# Recognition of a DUF2505 protein by a nanobody

A surface that mixes charged side chains with small nonpolar patches poses a chemical problem: a binder must cover the greasy parts while compensating every polar group it takes away from water. The target here, a DUF2505 domain-containing protein from Actinomycetes, presents such a surface across helices, strands and loops. The binder is a 122-residue nanobody.

All structures and effects on binding described here are computed estimates, not measurements.

Target sequence: MQISESFVYPAPVELVFEMMTDEDFQSQVCVATFAISHSVEITFDGPDRAAVHTSREMPTKGFPDYAKRIVGMSITANQTIVYDDPDEEGVRFGNMRISMGHAPVGLIGSIVLTPTAEDHTKVEVLGELTSSIPLIGNKIVEAAAPLVTAGIHKERETGLAWLTRV

Starting nanobody: EVQLVESGGGVVQPGGSLRLSCAASGFTISNYALYWYRQAAGIERELIASITSDGTTVYVDSVKGRFTISRDNSENTMYLQMNSLRAEDTGLYYCARYDSSSRSIRESKAYWGQGTLVTVSS

Co-folded model of the target and the binder:
Amino acid sequence: MQISESFVYPAPVELVFEMMTDEDFQSQVCVATFAISHSVEITFDGPDRAAVHTSREMPTKGFPDYAKRIVGMSITANQTIVYDDPDEEGVRFGNMRISMGHAPVGLIGSIVLTPTAEDHTKVEVLGELTSSIPLIGNKIVEAAAPLVTAGIHKERETGLAWLTRV
Amino acid sequence: EVQLVESGGGVVQPGGSLRLSCAASGFTISNYALYWYRQAAGIERELIASITSDGTTVYVDSVKGRFTISRDNSENTMYLQMNSLRAEDTGLYYCARYDSSSRSIRESKAYWGQGTLVTVSS
């Protein structure tokens, strides 16, 4: 199942990247998505290359009963985004992976930060949500997809607040 | 000298409308993103809307669908049309232009107006 989200921050791309690679920001996003618990680990290779790892324990409240029987009362979502150096136009590409601990569902995709006119940044999140379980994998993906989308929307809200407070 | 002057604030009943203006002098707005902020008593200034020179707009969720930011480069003026006003919209409204050489909006050197007061009360 394809996940596709796009939005604009009223901030230059370097500030958006600084936010996305900030441990406190990533922790705030985890809290905003109602994680039961979370951890954040960020490593840098120079000023522009970074690996952002978050782990969060998420409740399965709202999952269909068949999905809850497979994954239990909570799942651990492990997210890694690896940012590469910016290109000639300042575009920053993040290779994104999400795994769900023991659950047979994951996402492979990208987050792209594109500088636009006058201190604005377009954010594009694209991904493929898939399951490795035969027979019921599509139903598990269908149950997970709205939560992934809601999480991206919560991150956007948190990011807007972070970037715009004076 | 760069100056921004807000006008159009006043007292309005809930559900009412106001149009704020931000007149710029000392620079031409055609090359700059412009911003509306508001400040309720005892709270930090918060962004509510921005507009780029090419017309790309951003709104915070609390005003999206109710407020419209616009610019008129020939008048060197930015506007905020505020509709369906609520009590929580009460505050001092500022326009701003940031220094494009700044590295961070949170620490950006900015040019601010003195603000125009909007009061929404029955």
């Amino acid at each position: 199942m394809q996940i596709s989200e796009s939005f604009v921050y009223p901030a230059p791309v370097e500030l958006v990247f600084e936010m996305m690679t900030d441990e406190d920001f990533q922790s705030q996003v985890c809290v905003a998505t109602f994680a039961i618990s979370h951890s954040v680990e960020i490593t840098f290779d120079g000023p522009d290359r970074a690996a952002v790892h978050t782990s969060r324990e998420m409740p399965t409240k709202g999952f269909p009963d068949y999905a809850k029987r497979i994954v239990g009362m909570s799942i651990t979502a492990n997210q890694t985004i690896v940012y590469d150096d910016p290109d000639e136009e300042g575009v920053r590409f993040g290779n994104m992976r999400i795994s769900m601990g023991h659950a047979p569902v994951g996402l492979i995709g990208s987050i792209v930060l594109t500088p636009t006119a006058e201190d604005h940044t377009k954010v594009e999140v694209l991904g493929e949500l898939t399951s490795s379980i035969p027979l019921i994998g599509n139903k598990i993906v269908e149950a997970a997809a709205p939560l992934v989308t809601a999480g991206i929307h919560k991150e956007r809200e948190t990011g807007l607040a972070w970037l715009t407070r004076v | 000298e760069v100056q921004l002057v807000e006008s159009g604030g006043g007292v309005v009943q809930p559900g009412g409308s106001l149009r704020l203006s931000c007149a710029a002098s000392g620079f031409t707005i055609s090359n700059y993103a412009l911003y509306w902020y508001r400040q309720a008593a005892g709270i930090e200034r918060e962004l509510i809307a921005s507009i780029t020179s090419d017309g790309t707009t951003v709104y915070v969720d609390s005003v999206k669908g109710r407020f419209t930011i616009s610019r008129d480069n020939s008048e060197n003026t930015m506007y905020l049309q505020m509709n369906s006003l609520r009590a929580e919209d009460t505050g001092l409204y500022y326009c701003a232009r940031y220094d494009s050489s700044s590295r961070s909006i949170r620490e950006s050197k900015a040019y601010w107006g003195q603000g125009t007061l909007v009061t929404v009360s029955s």

Numbering is sequential along each chain, with no antibody scheme. Every swap is in the binder, and each variant is built on and compared with the baseline, the best design so far.

## 1. Y35H+T52Q+R106I

Y35H+T52Q+R106I is likely a setback. In the baseline, binder Y35 and T52 rest against target H120, with T52 also meeting target A117, while binder R106 skims target W162, L163 and R165. The variant has no reliable pose. The fit around the histidine may suffer, but no single swap can be blamed.

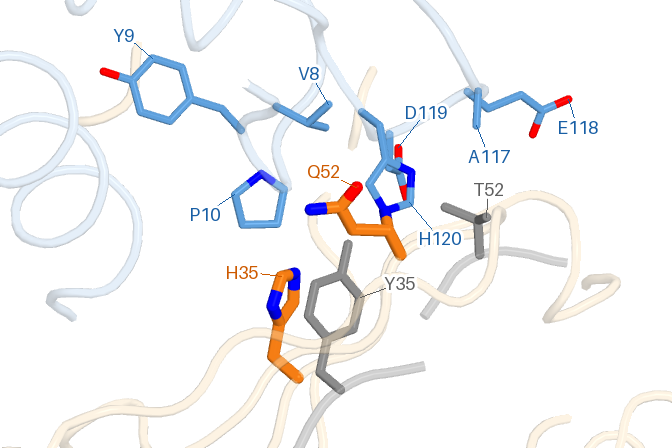
T52Q and Y35H near target P10, A117 and H120, with old side chains gray, new ones orange and target residues blue. In every panel, a dashed line is a polar contact in that particular model; the text counts only contacts that most of the models share.

## 2. S104V

Once S104V is introduced, the nanobody is predicted to bind more weakly. Binder S104, in CDR3, only grazes target L15. Valine might seem a natural partner for leucine, but the variant cannot be placed with confidence, and so faint a contact does not explain the loss.

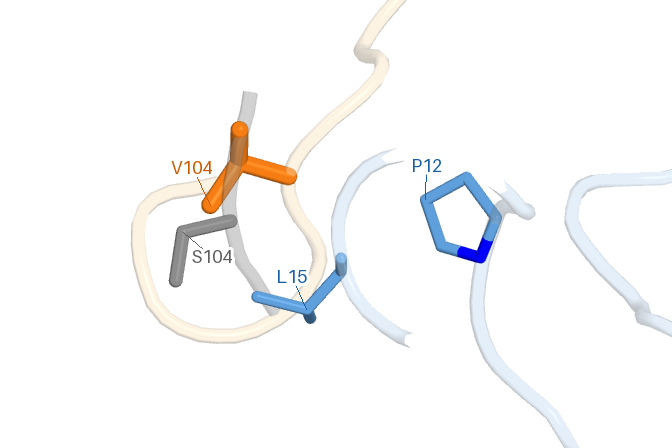
S104V beside target P12 and L15.

## 3. D54N

Honestly, the D54N mutant looks like a step backward in the prediction. Binder D54, in CDR2, brushes target A117. Asparagine keeps the shape and removes the charge, which would seem harmless near an acidic loop. No dependable pose emerges, and the cause remains unclear.

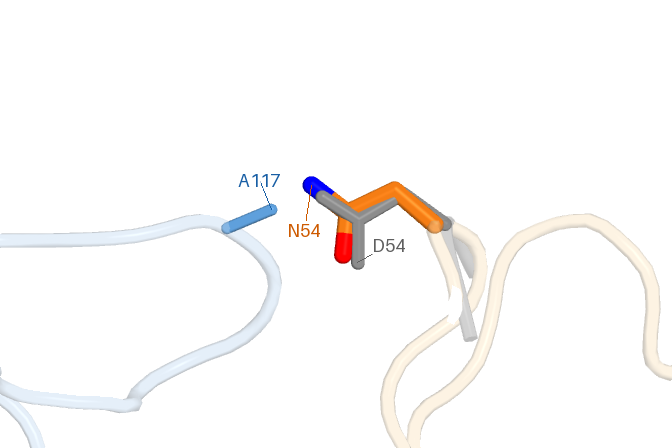
D54N beside target A117.

## 4. V58N

V58N is likely a change for the worse. Binder V58, in CDR2, lies against target V8 and P10, a nonpolar patch. The new pose is uncertain, but an amide here would presumably give up water without finding good hydrogen-bond partners in return.

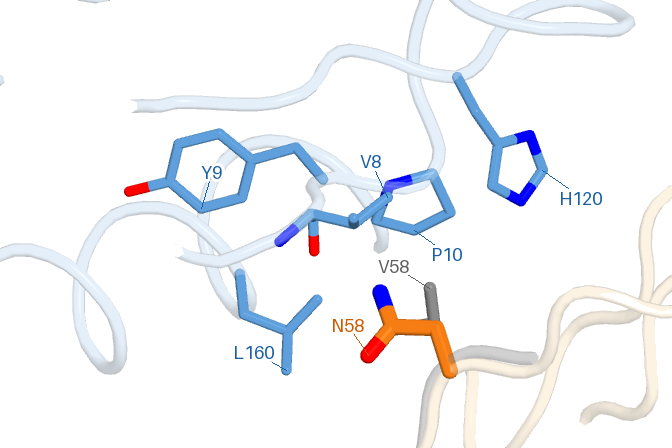
V58N with target V8, P10 and L160.

## 5. S50A+Y98L+S100T

With S50A+Y98L+S100T in place, modelled binding weakens. Binder S50, in CDR2, hydrogen-bonds to target H120, while the CDR3 residues Y98 and S100 lightly touch target V166 and D119, respectively. Alanine lacks the hydroxyl for that bond, a plausible cost, although the swaps are not separated and their new contacts are unresolved.

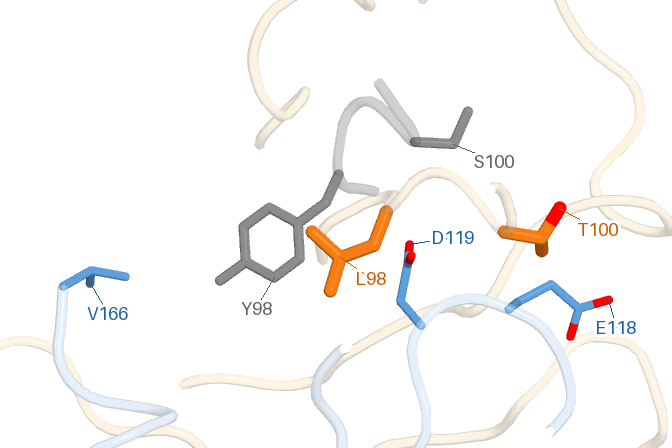
Y98L and S100T near target E118, D119 and V166.

## 6. A33I+T52Q+R106F

The A33I+T52Q+R106F mutant looks, as computed, like a step backward. Binder A33 sits against target E118 and binder T52 against target A117 and H120, while binder R106 is peripheral. Larger side chains may crowd this target loop, though without a trustworthy pose that remains a guess.

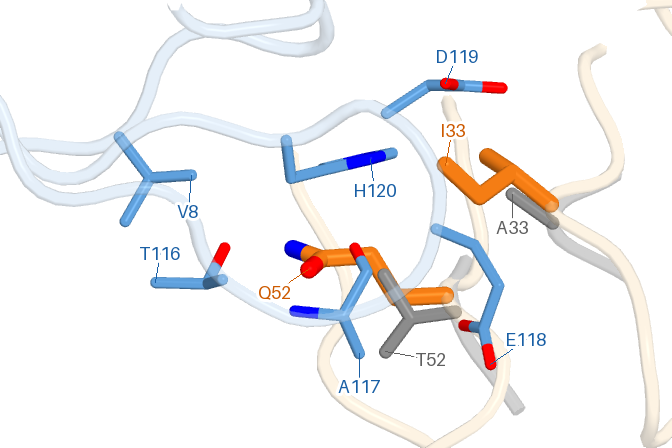
T52Q and A33I near target A117, E118 and H120.

## 7. S108R

S108R is likely a large improvement. Binder S108, in CDR3, has no lasting contact with the target. Arginine reaches across to hydrogen-bond with the backbone of target P10 and L163, and lies along target A11 and L15. Its length and its guanidinium donors appear well matched to backbone carbonyls that serine cannot reach.

Elsewhere, binder Y35 gains packing and a hydrogen bond to the backbone at target P10, and framework Y37 now meets target T164. This variant becomes the baseline.

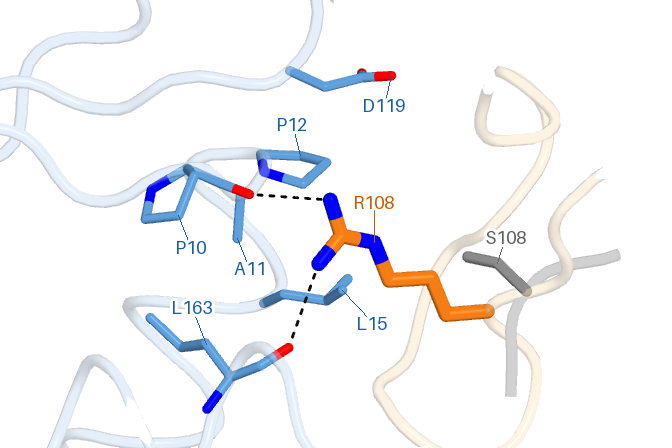
S108R with target P10, A11, L15 and L163.

## 8. Y32K+V58M+R108L

Once Y32K+V58M+R108L is introduced, the nanobody is expected to bind far more weakly. Binder Y32 only skims target E118, and binder V58 covers target V8 and P10. Leucine cannot reproduce the bonds from binder R108 to the target backbone, which may account for much of the loss. No clear pose is obtained.

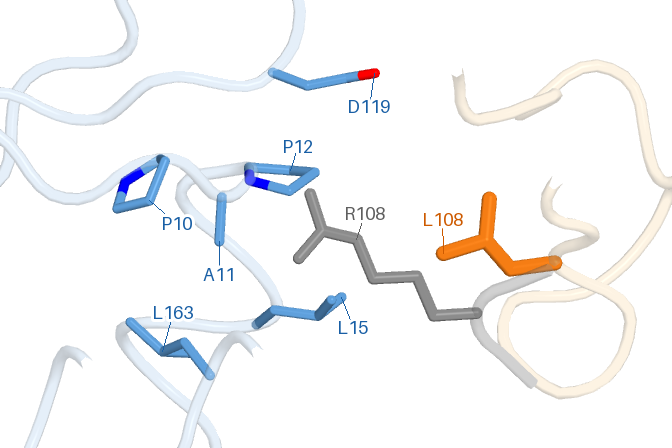
R108L near target P10, L15 and L163.

## 9. V58I

Honestly, the modelled V58I mutant looks like a long step backward. Isoleucine keeps the contacts with target V8 and P10 and adds target Y9 and L160, yet binder S50 loses its hydrogen bond to target H120. The extra carbon may nudge CDR2 out of position, so wider contact need not mean a better fit.

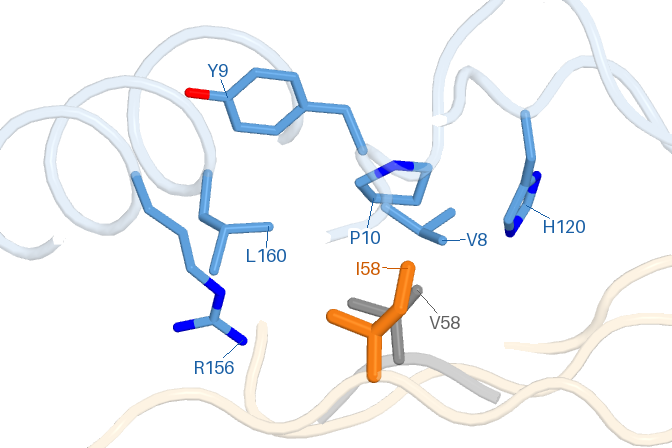
V58I among target V8, Y9, P10, H120 and L160.

## 10. Y32D+D99P+I105R

Y32D+D99P+I105R is likely a setback. Binder I105 touches target L15, E18 and L163, and its backbone hydrogen-bonds to that glutamate. Arginine forms salt bridges with target E18 and D22 but gives up the backbone bond and the contact with target L163. Binder D32 and P99 merely brush target E118 and D119. The salt bridges may not repay these losses, or the new acid or proline may carry its own cost.

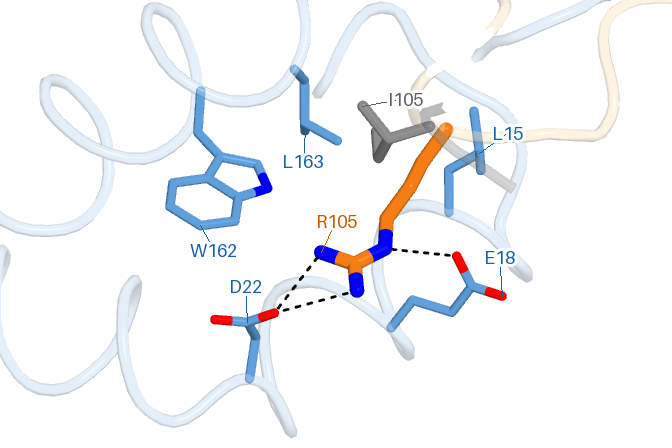
I105R with target L15, E18, D22 and L163.

## 11. Y35K

Once Y35K is introduced, predicted binding becomes much weaker. The ring of binder Y35, in CDR1, lies against target P10 and H120, and the residue hydrogen-bonds to the proline's backbone. The lysine variant yields no credible pose. A flexible, charged chain is probably a poor substitute for a broad ring here.

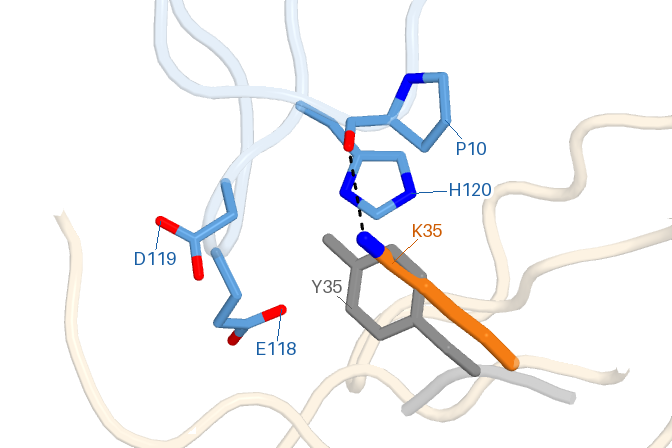
Y35K near target P10, D119 and H120.

## 12. R108L

The R108L mutant looks like a major step backward in the prediction. Leucine could in principle cover target A11 and L15, but its side chain cannot donate hydrogen bonds to the backbone of target P10 and L163. The pose is unresolved, yet this lone swap suggests that nonpolar bulk cannot replace arginine's reach and polar tip.

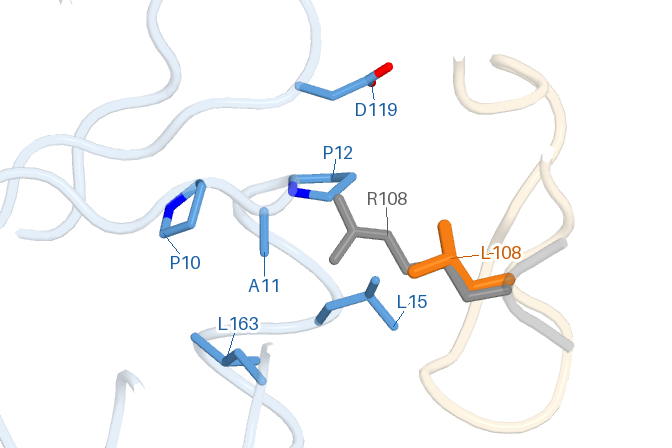
R108L with target P10, A11, L15 and L163.

## 13. S50I+I105F+R108S

S50I+I105F+R108S is likely a severe setback. It removes the hydroxyl that bonds to target H120, puts a larger group beside target L15, and withdraws the arginine from the target backbone. The new contacts cannot be assigned. Reversing the swap of variant 7 could be sufficient, so little can be concluded about the other two.

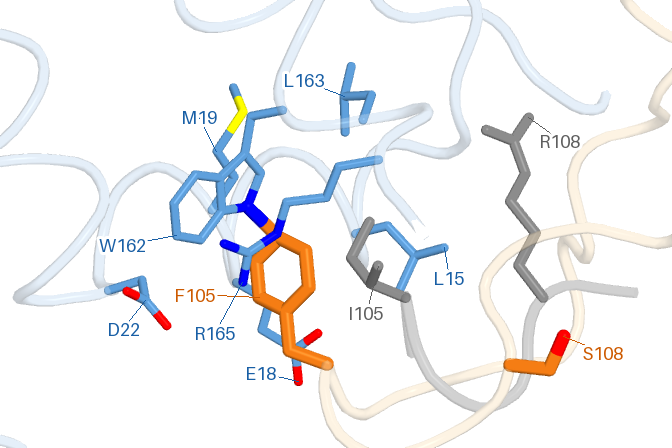
I105F and R108S near target L15, E18 and L163.

## 14. Y35L+V58M+I105V

With Y35L+V58M+I105V, the nanobody becomes a weaker binder by prediction. Binder L35 still touches target P10 but loses the hydrogen bond and the contact with target H120. Binder M58 extends to target L160, and binder V105 keeps target L15 while trading target E18 and L163 for W162. Binder A33 and R45 also part from target E118 and V166. These scattered losses seem to outweigh moving binder K64 away from the like charge of target R156.

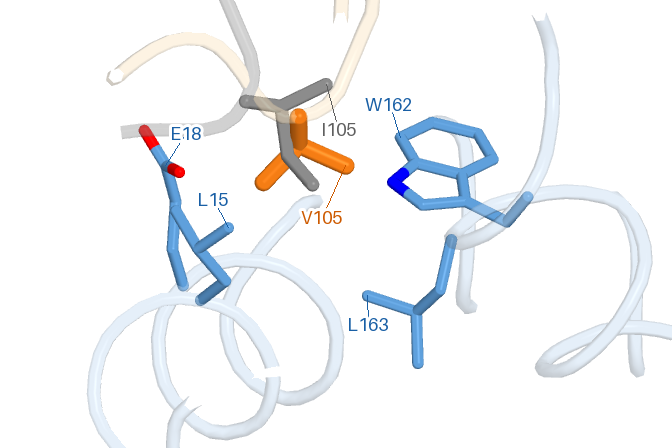
I105V with target L15, E18, W162 and L163.

## 15. Y32N+Y35F+Y98I

Honestly, the Y32N+Y35F+Y98I mutant looks like an improvement as modelled. Binder F35 keeps a ring on target P10, giving up tyrosine's hydrogen bond and its contact with target H120. Binder I98 settles against target V166, where tyrosine had no steady contact, and binder N32 stays marginal beside target E118.

Elsewhere, binder T56 meets target V8 and binder S100 hydrogen-bonds to target D119, while binder R45 leaves target V166 and binder I105 loses its backbone bond to target E18. Better nonpolar matching may drive the gain, but no swap is isolated. All three carry forward into the baseline.

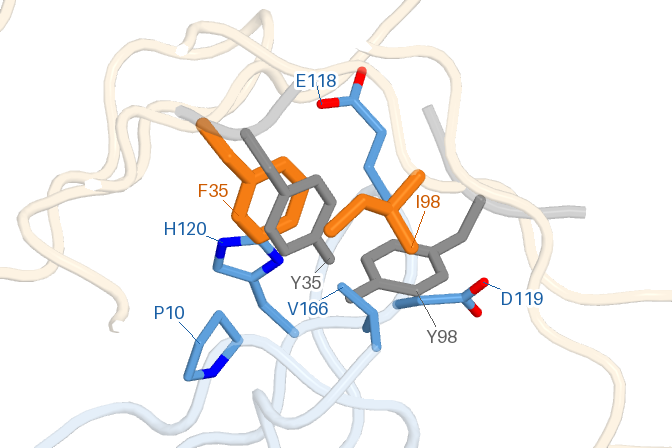
Y35F and Y98I with target P10, H120 and V166.

## 16. T56W+V58Y+R108I

T56W+V58Y+R108I is likely a large setback. Binder T56 and V58 cover target V8 with compact side chains, and aromatic rings may overfill that space. Isoleucine also cannot keep the bond from binder R108 to the backbone of target P10. With no reliable pose, either explanation is possible.

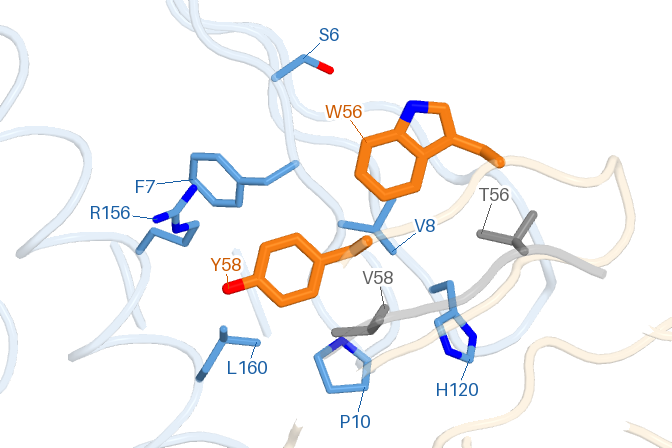
V58Y and T56W near target V8, P10 and L160.

## 17. N31Y+A33H+S100R

Once N31Y+A33H+S100R is introduced, computed binding becomes far weaker. All three positions face the target's acidic loop: binder N31 grazes target E118, the backbone of binder A33 bonds to it, and binder S100 bonds to target D119. Arginine might seem to suit these acids, but the added bulk may disrupt their close approach. The variant's placement is too uncertain to tell.

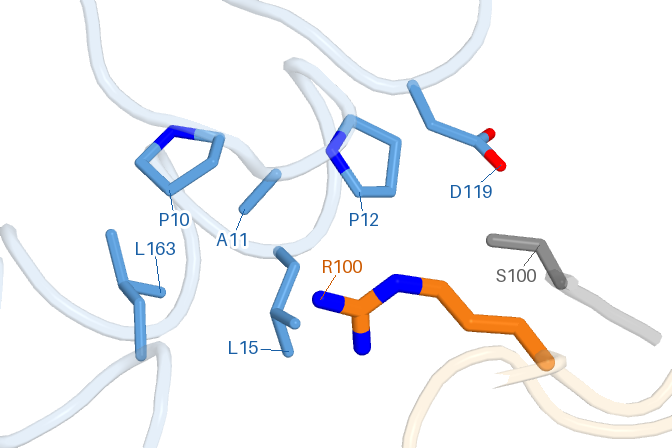
S100R near target P12, L15 and D119.

## What this target wants from a binder

The best design is variant 15, which carries Y32N+Y35F+Y98I+S108R. It has a confidently modelled interface and is predicted to be far better than the start.

Final nanobody: EVQLVESGGGVVQPGGSLRLSCAASGFTISNNALFWYRQAAGIERELIASITSDGTTVYVDSVKGRFTISRDNSENTMYLQMNSLRAEDTGLYYCARIDSSSRSIRERKAYWGQGTLVTVSS

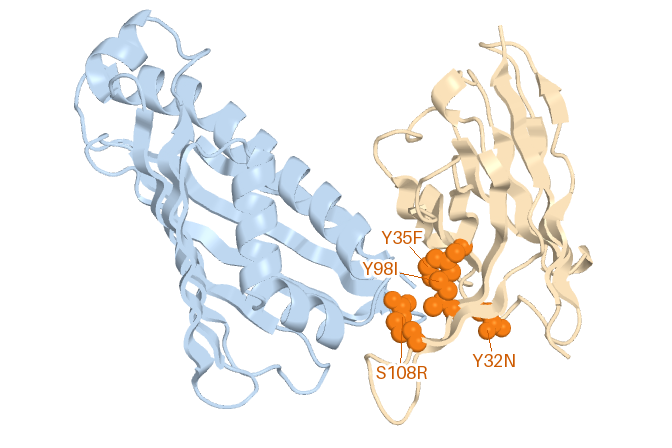
The whole final complex, with the target pale blue, the binder pale orange and side chains that differ from the start as orange spheres.

Most clearly, the predictions favor arginine at binder position 108, donating a hydrogen bond to the backbone of target P10. Around that proline they favor a phenylalanine or tyrosine ring at binder position 35 and valine at 58, where both a polar replacement and a slightly larger one fare worse.

Along the target loop from E118 to H120, they favor keeping the small binder residues A33, S50, T52, S53 and S100, most of which supply hydrogen bonds, although the evidence comes from contacts and combined swaps. Nonpolar or aromatic side chains suit the rest: binder Y37, I98 and W112 surround target V166, binder L47 meets target T164, and binder I105 covers target L15. Binder D61 adds a salt bridge to target R156.

The predictions argue against removing binder R108, placing lysine at 35, or adding bulk at 58 or beside the acidic loop. An added contact or salt bridge is best judged together with whatever it displaces.